Student: The target is the ribonuclease P protein component from Alphaproteobacteria: MGVIKKRRDFLAMRGAAKAHAPSFLMLARENPENGPESRLGLTVTKKLGGAVVRNRIRRRLRAAAREVFPAHAAPGTDYVLVARKAAYARNYAMLLDDMKRALLRLSRSTT

The starting design is a minibinder of 67 residues: SLEEELEAVIERGKEVVRKNPDPKEALDKAISIVEDFFDENGIDDSDDALDILMDFILEFEAVAEAQ

Folding the sequences together gives this model.
Amino acid sequence: MGVIKKRRDFLAMRGAAKAHAPSFLMLARENPENGPESRLGLTVTKKLGGAVVRNRIRRRLRAAAREVFPAHAAPGTDYVLVARKAAYARNYAMLLDDMKRALLRLSRSTT
Amino acid sequence: SLEEELEAVIERGKEVVRKNPDPKEALDKAISIVEDFFDENGIDDSDDALDILMDFILEFEAVAEAQ
Repeated sequence: MGVIKKRRDFLAMRGAAKAHAPSFLMLARENPENGPESRLGLTVTKKLGGAVVRNRIRRRLRAAAREVFPAHAAPGTDYVLVARKAAYARNYAMLLDDMKRALLRLSRSTT
Repeated sequence: SLEEELEAVIERGKEVVRKNPDPKEALDKAISIVEDFFDENGIDDSDDALDILMDFILEFEAVAEAQ
């Protein structure tokens, strides 16, 4: 599971398929340049809070993704999670379930 | 200030999206305007800059979908 850190990779998410969840918006785009590898980017904007709040949100979303994406992410696909405020305190088991459901919805939208 | 200039650039991008009937082309043009601003001002690919960029992409998409 790779990491998205470059401006061009985030820009490529324009027009991507979307799945809405209480703690995040999940974007998905097939990226043949990856070969079979999937990659994950994370967006946590300053409007969500101060640095302590944003770092907690990052940790929680990254931890959930590490547990969920290996078994559920489609190969050769770039994902971006756009954090929402609820990511700060949502029950962790529910966060995992939301993430699994979002991945399932996005896999169905690709036919 | 740089922040004020960025806000003006964002408003220009939104106007491009409102005026262009092709949502994909409109989004590409609006993003190009913001990307040019980043390049002209030496704004790097820090986590903060990338977060701002992604937020703008979503804003531009929302304007396009409201059309």

What does the site look like?

Tutor: The target offers a nonpolar patch, including Phe10, Leu11, Leu25, Leu27 and Val82, bordered by positive residues such as Arg7, Arg14, Lys18, Lys46 and Lys47. The binder meets it with helices 2 and 3 and the loop between them. All structures and binding effects here are computed predictions, not measurements.

Student: Tighter or looser binding with tyrosine in place of the binder's Asp28?

Tutor: Looser, by prediction. Asp28, on helix 2, forms a salt bridge with the target's Arg14, whereas tyrosine cannot be placed with confidence. Losing the charge pair is the likely cost, and the starting design remains the running best.

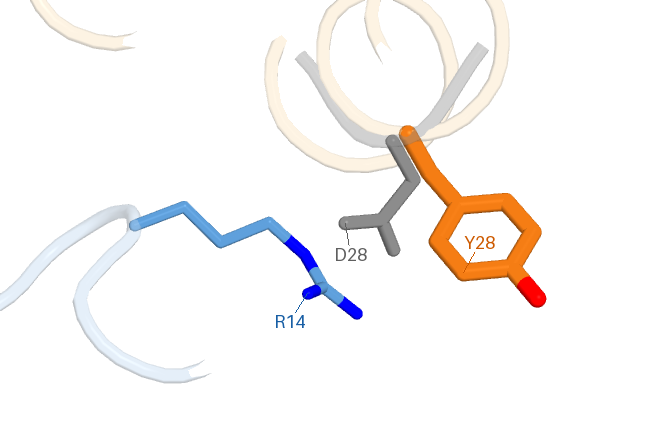
Tyrosine in place of Asp28 near target Arg14, with the old side chain gray, the new one orange and target residues blue. Throughout, dashed lines are the polar contacts of just the one model drawn; a bond that most other predictions lack is treated as absent in the text.

Student: True or false: glutamate in place of Asp47 weakens binding.

Tutor: False; predicted binding is tighter. Asp47, on helix 3, has no lasting contact with the target, but glutamate forms salt bridges with its Arg58 and Arg62. The extra methylene may supply the reach. The mutation is kept.

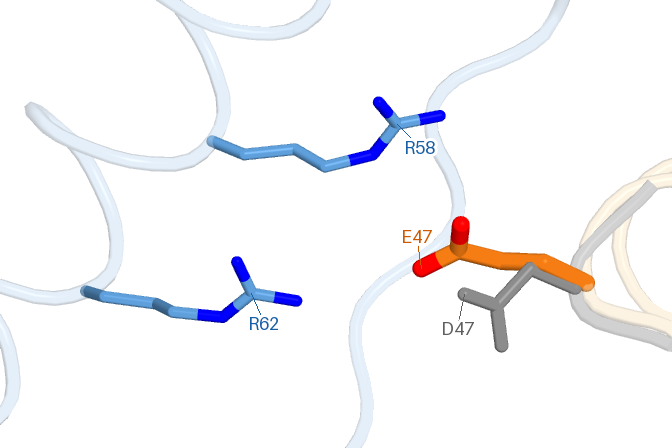
Glutamate in place of Asp47, with target Arg58 and Arg62.

Student: Does glutamate in place of Asp55 retain, exceed or fall short of the running best's binding?

Tutor: It exceeds it in the model and carries forward. In the running best, Asp55 on helix 3 only rests against target Thr45. Glutamate keeps that contact and pairs with target Lys47, probably because the longer acid reaches it more easily.

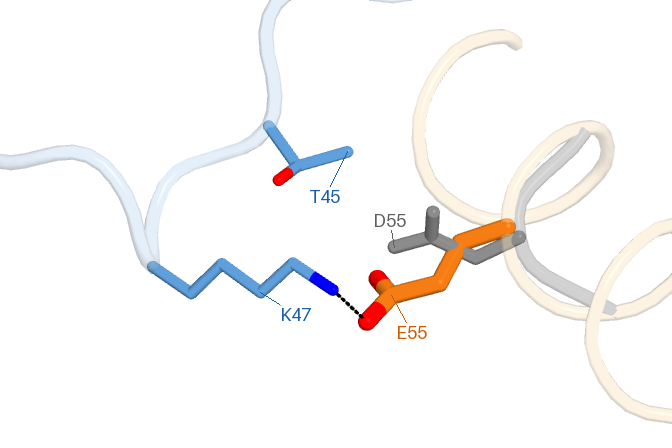
Glutamate in place of Asp55, with target Thr45 and Lys47.

Student: Is leucine in place of Ile31 bad news for binding?

Tutor: No, the prediction is good news, and leucine stays. Isoleucine on helix 2 lies against target Arg14; leucine, branching farther from the backbone, meets target Leu11 too, suggesting a better fit. Nearby, the binder's Glu35 and Asp45 gain contacts with target Arg7, though its Met54 leaves target Leu27.

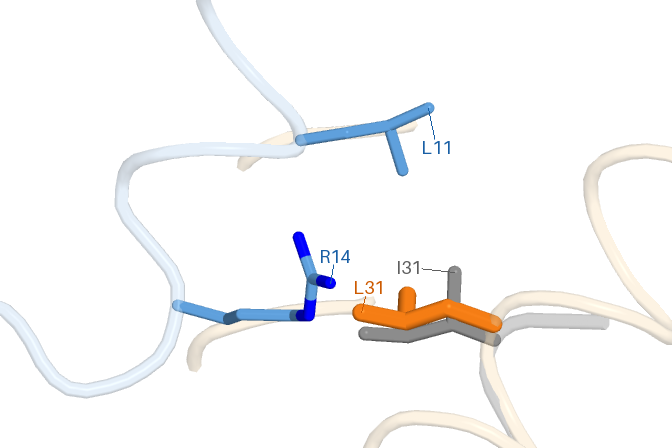
Leucine in place of Ile31, with target Leu11 and Arg14.

Student: Say the binder has tyrosine in place of Phe38. Gain, loss or no real change?

Tutor: A predicted loss, so phenylalanine stays. Either ring at this helix 2 position lies against target Arg7, and the contacts do not explain why adding a hydroxyl hurts.

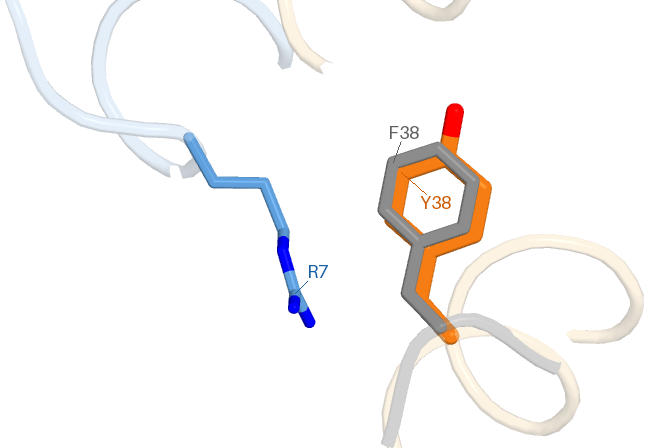
Tyrosine in place of Phe38, with target Arg7.

Student: Tighter or looser with serine in place of Asp51?

Tutor: Neither, really, as modelled. Asp51 on helix 3 touches target Thr43, Val44 and Thr45 and hydrogen-bonds to the Val44 backbone. Serine gives up the packing but keeps the hydrogen bond, which may be the part that matters. The running best keeps aspartate.

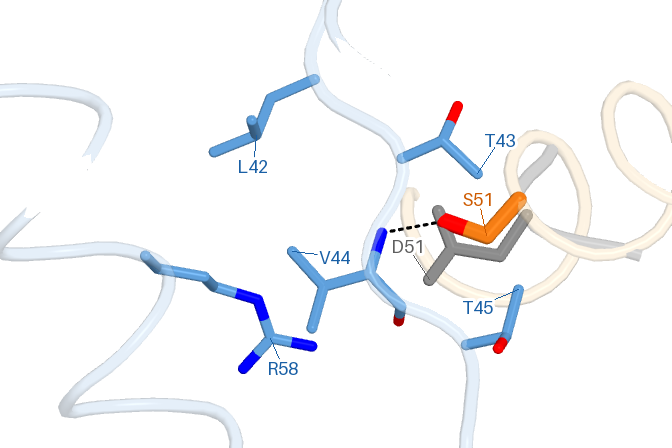
Serine in place of Asp51, with target Thr43, Val44 and Thr45.

Student: True or false: with methionine in place of Phe38, the binder holds less tightly.

Tutor: True, and the computed loss is large, so it is dropped. Methionine still touches target Arg7, but the backbone of the binder's Ile43 loses its hydrogen bond to that arginine. A flexible chain may support Arg7 less well than a flat ring.

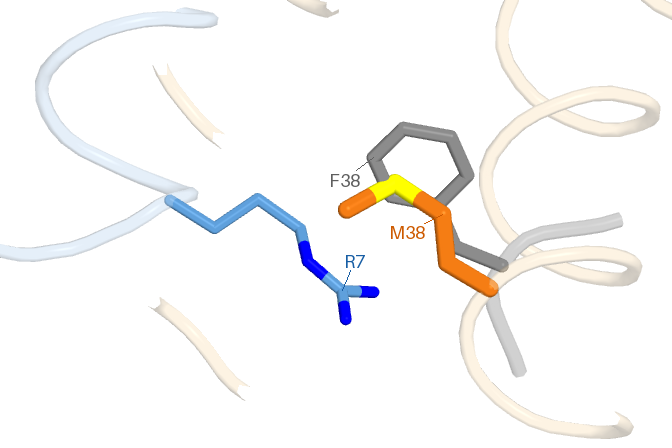
Methionine in place of Phe38, with target Arg7.

Student: Does lysine in place of Leu50 match, exceed or fall short of the running best?

Tutor: It falls far short in predicted binding, so leucine stays. Leu50 on helix 3 nestles against target Lys5, Arg7 and Phe10. Of these, lysine keeps only Phe10, while adding a hydrogen bond to the backbone of target Leu42. The binder's Glu47 also loses target Arg62. A positive charge probably sits poorly among these positive neighbours.

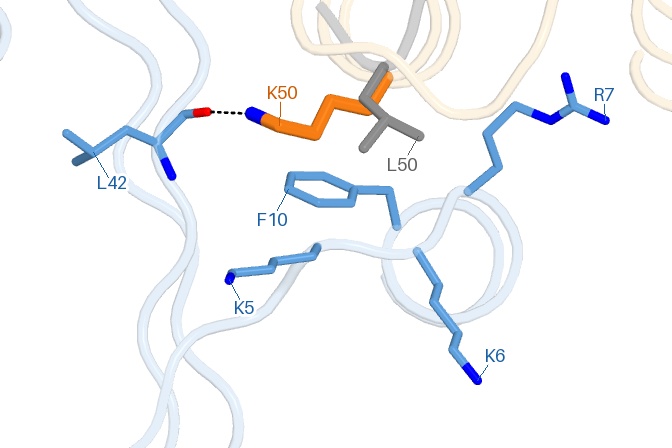
Lysine in place of Leu50, with target Lys5, Arg7, Phe10 and Leu42.

Student: Is leucine in place of Asp48 bad news?

Tutor: Yes, very bad for predicted binding, and it is discarded. A salt bridge from helix 3 to target Lys46 becomes mere packing, since leucine cannot balance a charge. The binder's Asp28 and Leu31 also lose their target contacts, so the damage may extend across the interface.

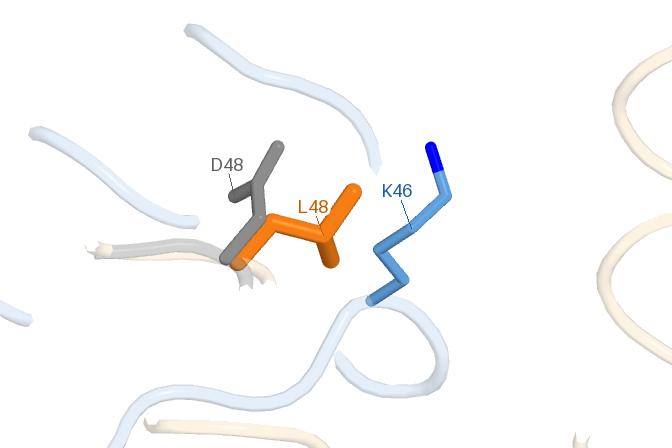
Leucine in place of Asp48, with target Lys46.

Student: Suppose we put isoleucine in place of Glu61. Gain, loss or no real change?

Tutor: A computed gain, giving a new running best. Glu61 on helix 3 pairs with target Lys18 and hydrogen-bonds to the backbone of target Gly15. Isoleucine trades both for packing against target Arg14, and the binder's Met54 regains target Leu27. Nonpolar contact, perhaps along the arginine's carbon chain, seems to outweigh those polar links.

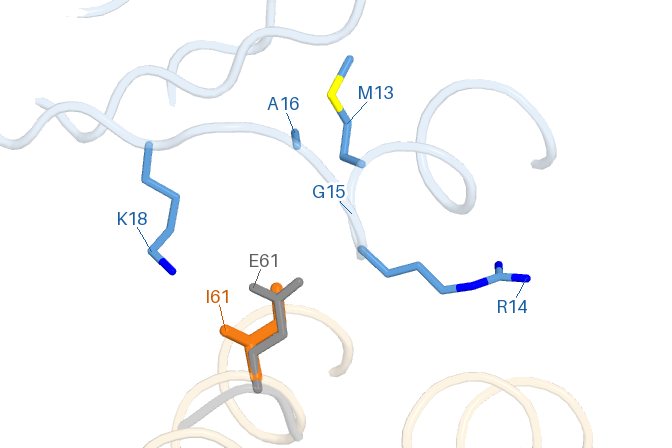
Isoleucine in place of Glu61, with target Arg14, Gly15 and Lys18.

Student: This step combines serine in place of Lys19, asparagine in place of Glu35, tyrosine in place of Phe38 and serine in place of Ala49. Tighter or looser?

Tutor: Tighter in the model, and all four carry forward. On helix 2, Asn35 replaces a salt bridge to target Arg7 with hydrogen bonds, one from its own backbone, and still touches target Leu11. Tyr38 lies against Arg7 as phenylalanine does, and neither serine steadily touches the target. No single mutation can take the credit, and tyrosine on its own is a predicted loss in the earlier step.

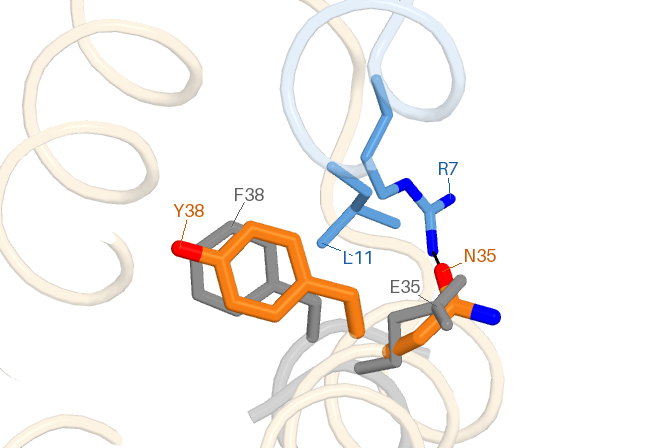
Asparagine in place of Glu35 and tyrosine in place of Phe38, with target Arg7 and Leu11.

Student: True or false: glutamine in place of Glu40 loosens binding.

Tutor: False; expected binding is roughly equal. Neither side chain at this helix 2 position engages the target consistently, which probably explains why removing the charge matters little. Glu40 stays.

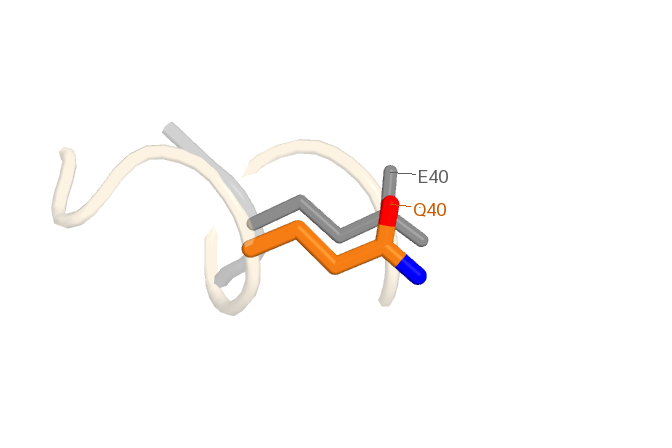
Glutamine in place of Glu40, with no target residue close enough to be drawn.

Student: With glutamine in place of Asn35, is binding retained, improved or reduced?

Tutor: Reduced, by prediction, so Asn35 stays. Glutamine still touches target Leu11 but loses both hydrogen bonds to target Arg7. The amide is the same, so the added length probably spoils the geometry.

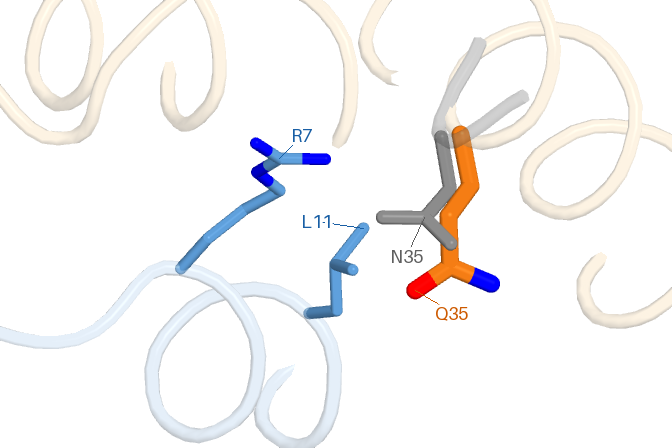
Glutamine in place of Asn35, with target Arg7 and Leu11.

Student: Is serine in place of Glu55 bad news?

Tutor: Neither good nor bad, as computed. Glutamate hydrogen-bonds to target Thr45 and pairs with target Lys47, while serine only grazes Thr45. Those contacts seem dispensable in this design, despite glutamate's earlier advantage over aspartate. The running best keeps Glu55.

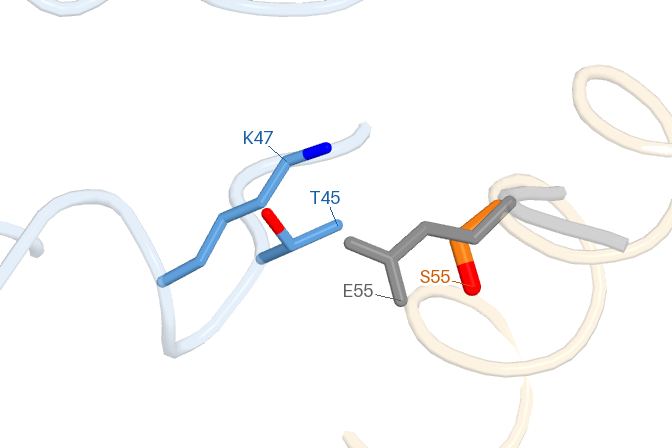
Serine in place of Glu55, with target Thr45 and Lys47.

Student: Say we put tryptophan in place of Leu53. Gain, loss or no real change?

Tutor: A large predicted loss, so leucine stays. From helix 3, both touch target Arg7 and Leu11, and tryptophan adds a hydrogen bond to the Arg7 backbone. But the binder's Asn35 loses its backbone bond to Arg7 and its Leu11 contact, and the binder's Asp45 leaves target Lys6. The bulky ring probably displaces its neighbours.

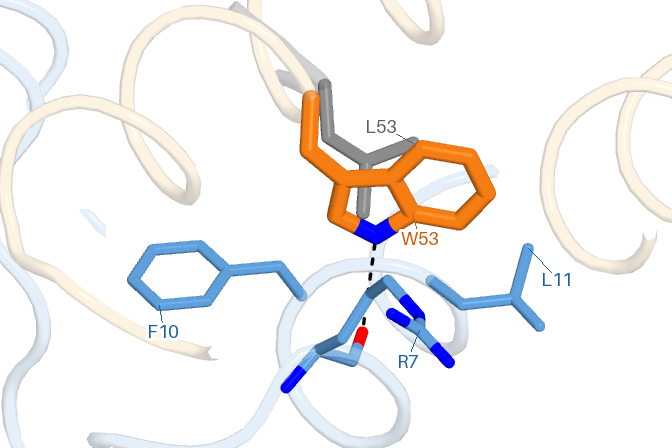
Tryptophan in place of Leu53, with target Arg7, Phe10 and Leu11.

Student: Take phenylalanine in place of Leu31, alanine in place of Asp51, phenylalanine in place of Ile57 and aspartate in place of Glu65 together. Tighter or looser?

Tutor: Far looser in the model, and none is kept. Phe31 loses target Leu11, and Ala51 loses the hydrogen bond to target Val44. On helix 3, Ile57 fits against target Phe10, Leu11 and Arg14, whereas Phe57 just brushes Phe10; Asp65 gives up a salt bridge to target Lys18. Any of these could contribute, and this step cannot separate them.

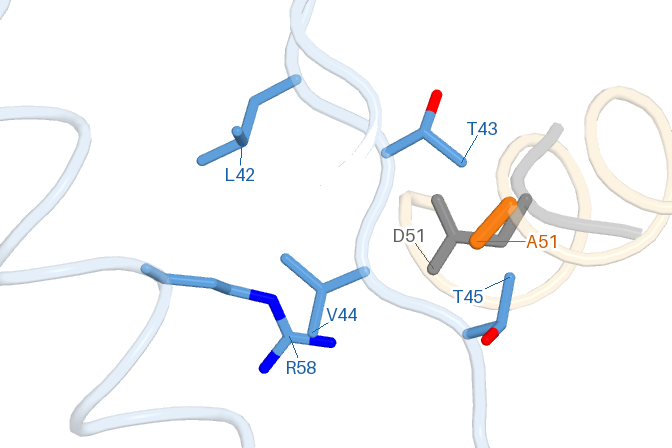
Alanine in place of Asp51, with target Thr43, Val44 and Thr45.

Student: True or false: going back to aspartate in place of Glu47 weakens binding.

Tutor: False; predicted binding is about equal, although the salt bridges to target Arg58 and Arg62 disappear. The contacts do not explain why glutamate helps earlier yet makes little difference here. Glu47 stays.

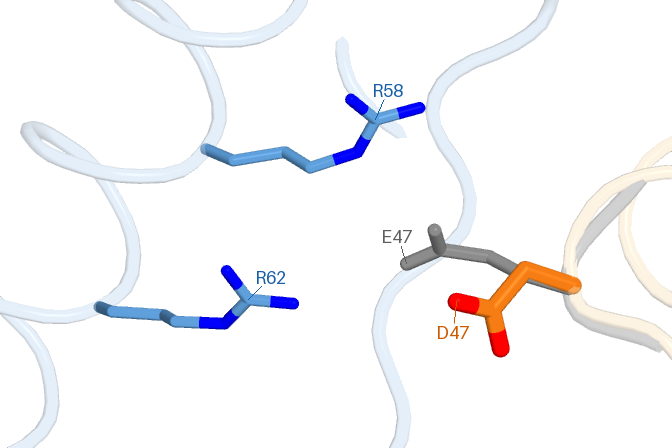
Aspartate in place of Glu47, with target Arg58 and Arg62.

Student: Does isoleucine in place of Phe56 retain, exceed or fall short of the running best's binding?

Tutor: It exceeds it by prediction and is kept. Neither residue at this helix 3 position holds a contact with the target, and the binder's Glu55 loses its hydrogen bond to target Thr45, so the contacts leave the gain unexplained.

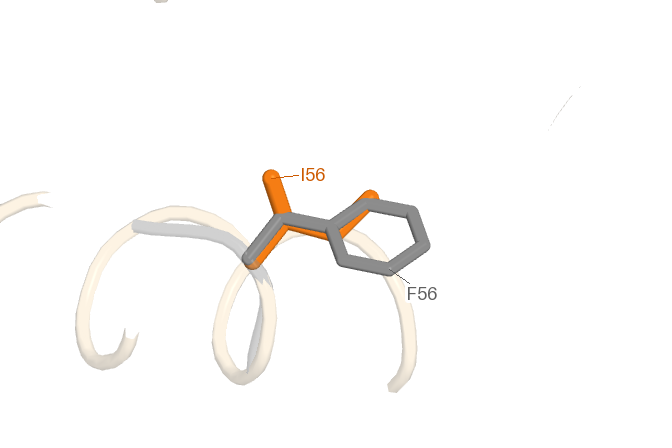
Isoleucine in place of Phe56, with no target residue close enough to be drawn.

Student: Which design is best overall?

Tutor: That last one, with a confidently modelled interface and far better predicted binding than the start: SLEEELEAVIERGKEVVRSNPDPKEALDKALSIVNDFYDENGIDDSEDSLDILMEIILEFIAVAEAQ

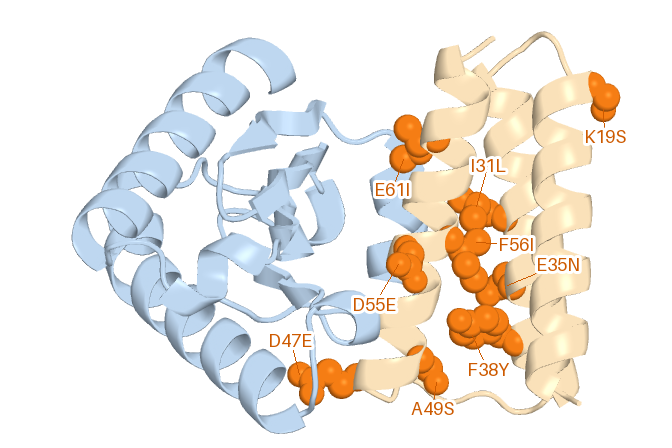
The final complex, with the target pale blue, the binder pale orange and side chains that differ from the start as orange spheres.

Student: What does this target want from a binder?

Tutor: The predictions favor a nonpolar centre of moderately sized side chains. The binder's Leu31, Leu50, Leu53, Ile57 and Ile61 cover the target helix running from Arg7 to Arg14. Its Met54 and Leu58 cover the target's strands, though no step varies them.

Around that centre, they favor acids at binder positions 28 and 48, facing target Arg14 and Lys46, and a side chain at 51 that can hydrogen-bond to the target's backbone. Beside target Arg7, which also pairs with the binder's Asp39 and Asp45, they prefer asparagine to glutamine at 35 and an aromatic ring to methionine at 38. Glutamates at 47 and 55 help when introduced but later prove replaceable, and isoleucine is preferred at 56 without a steady target contact.

They argue against a positive charge at 50, a bulky ring at 53, and trading the acids at 28 or 48 for hydrophobic side chains.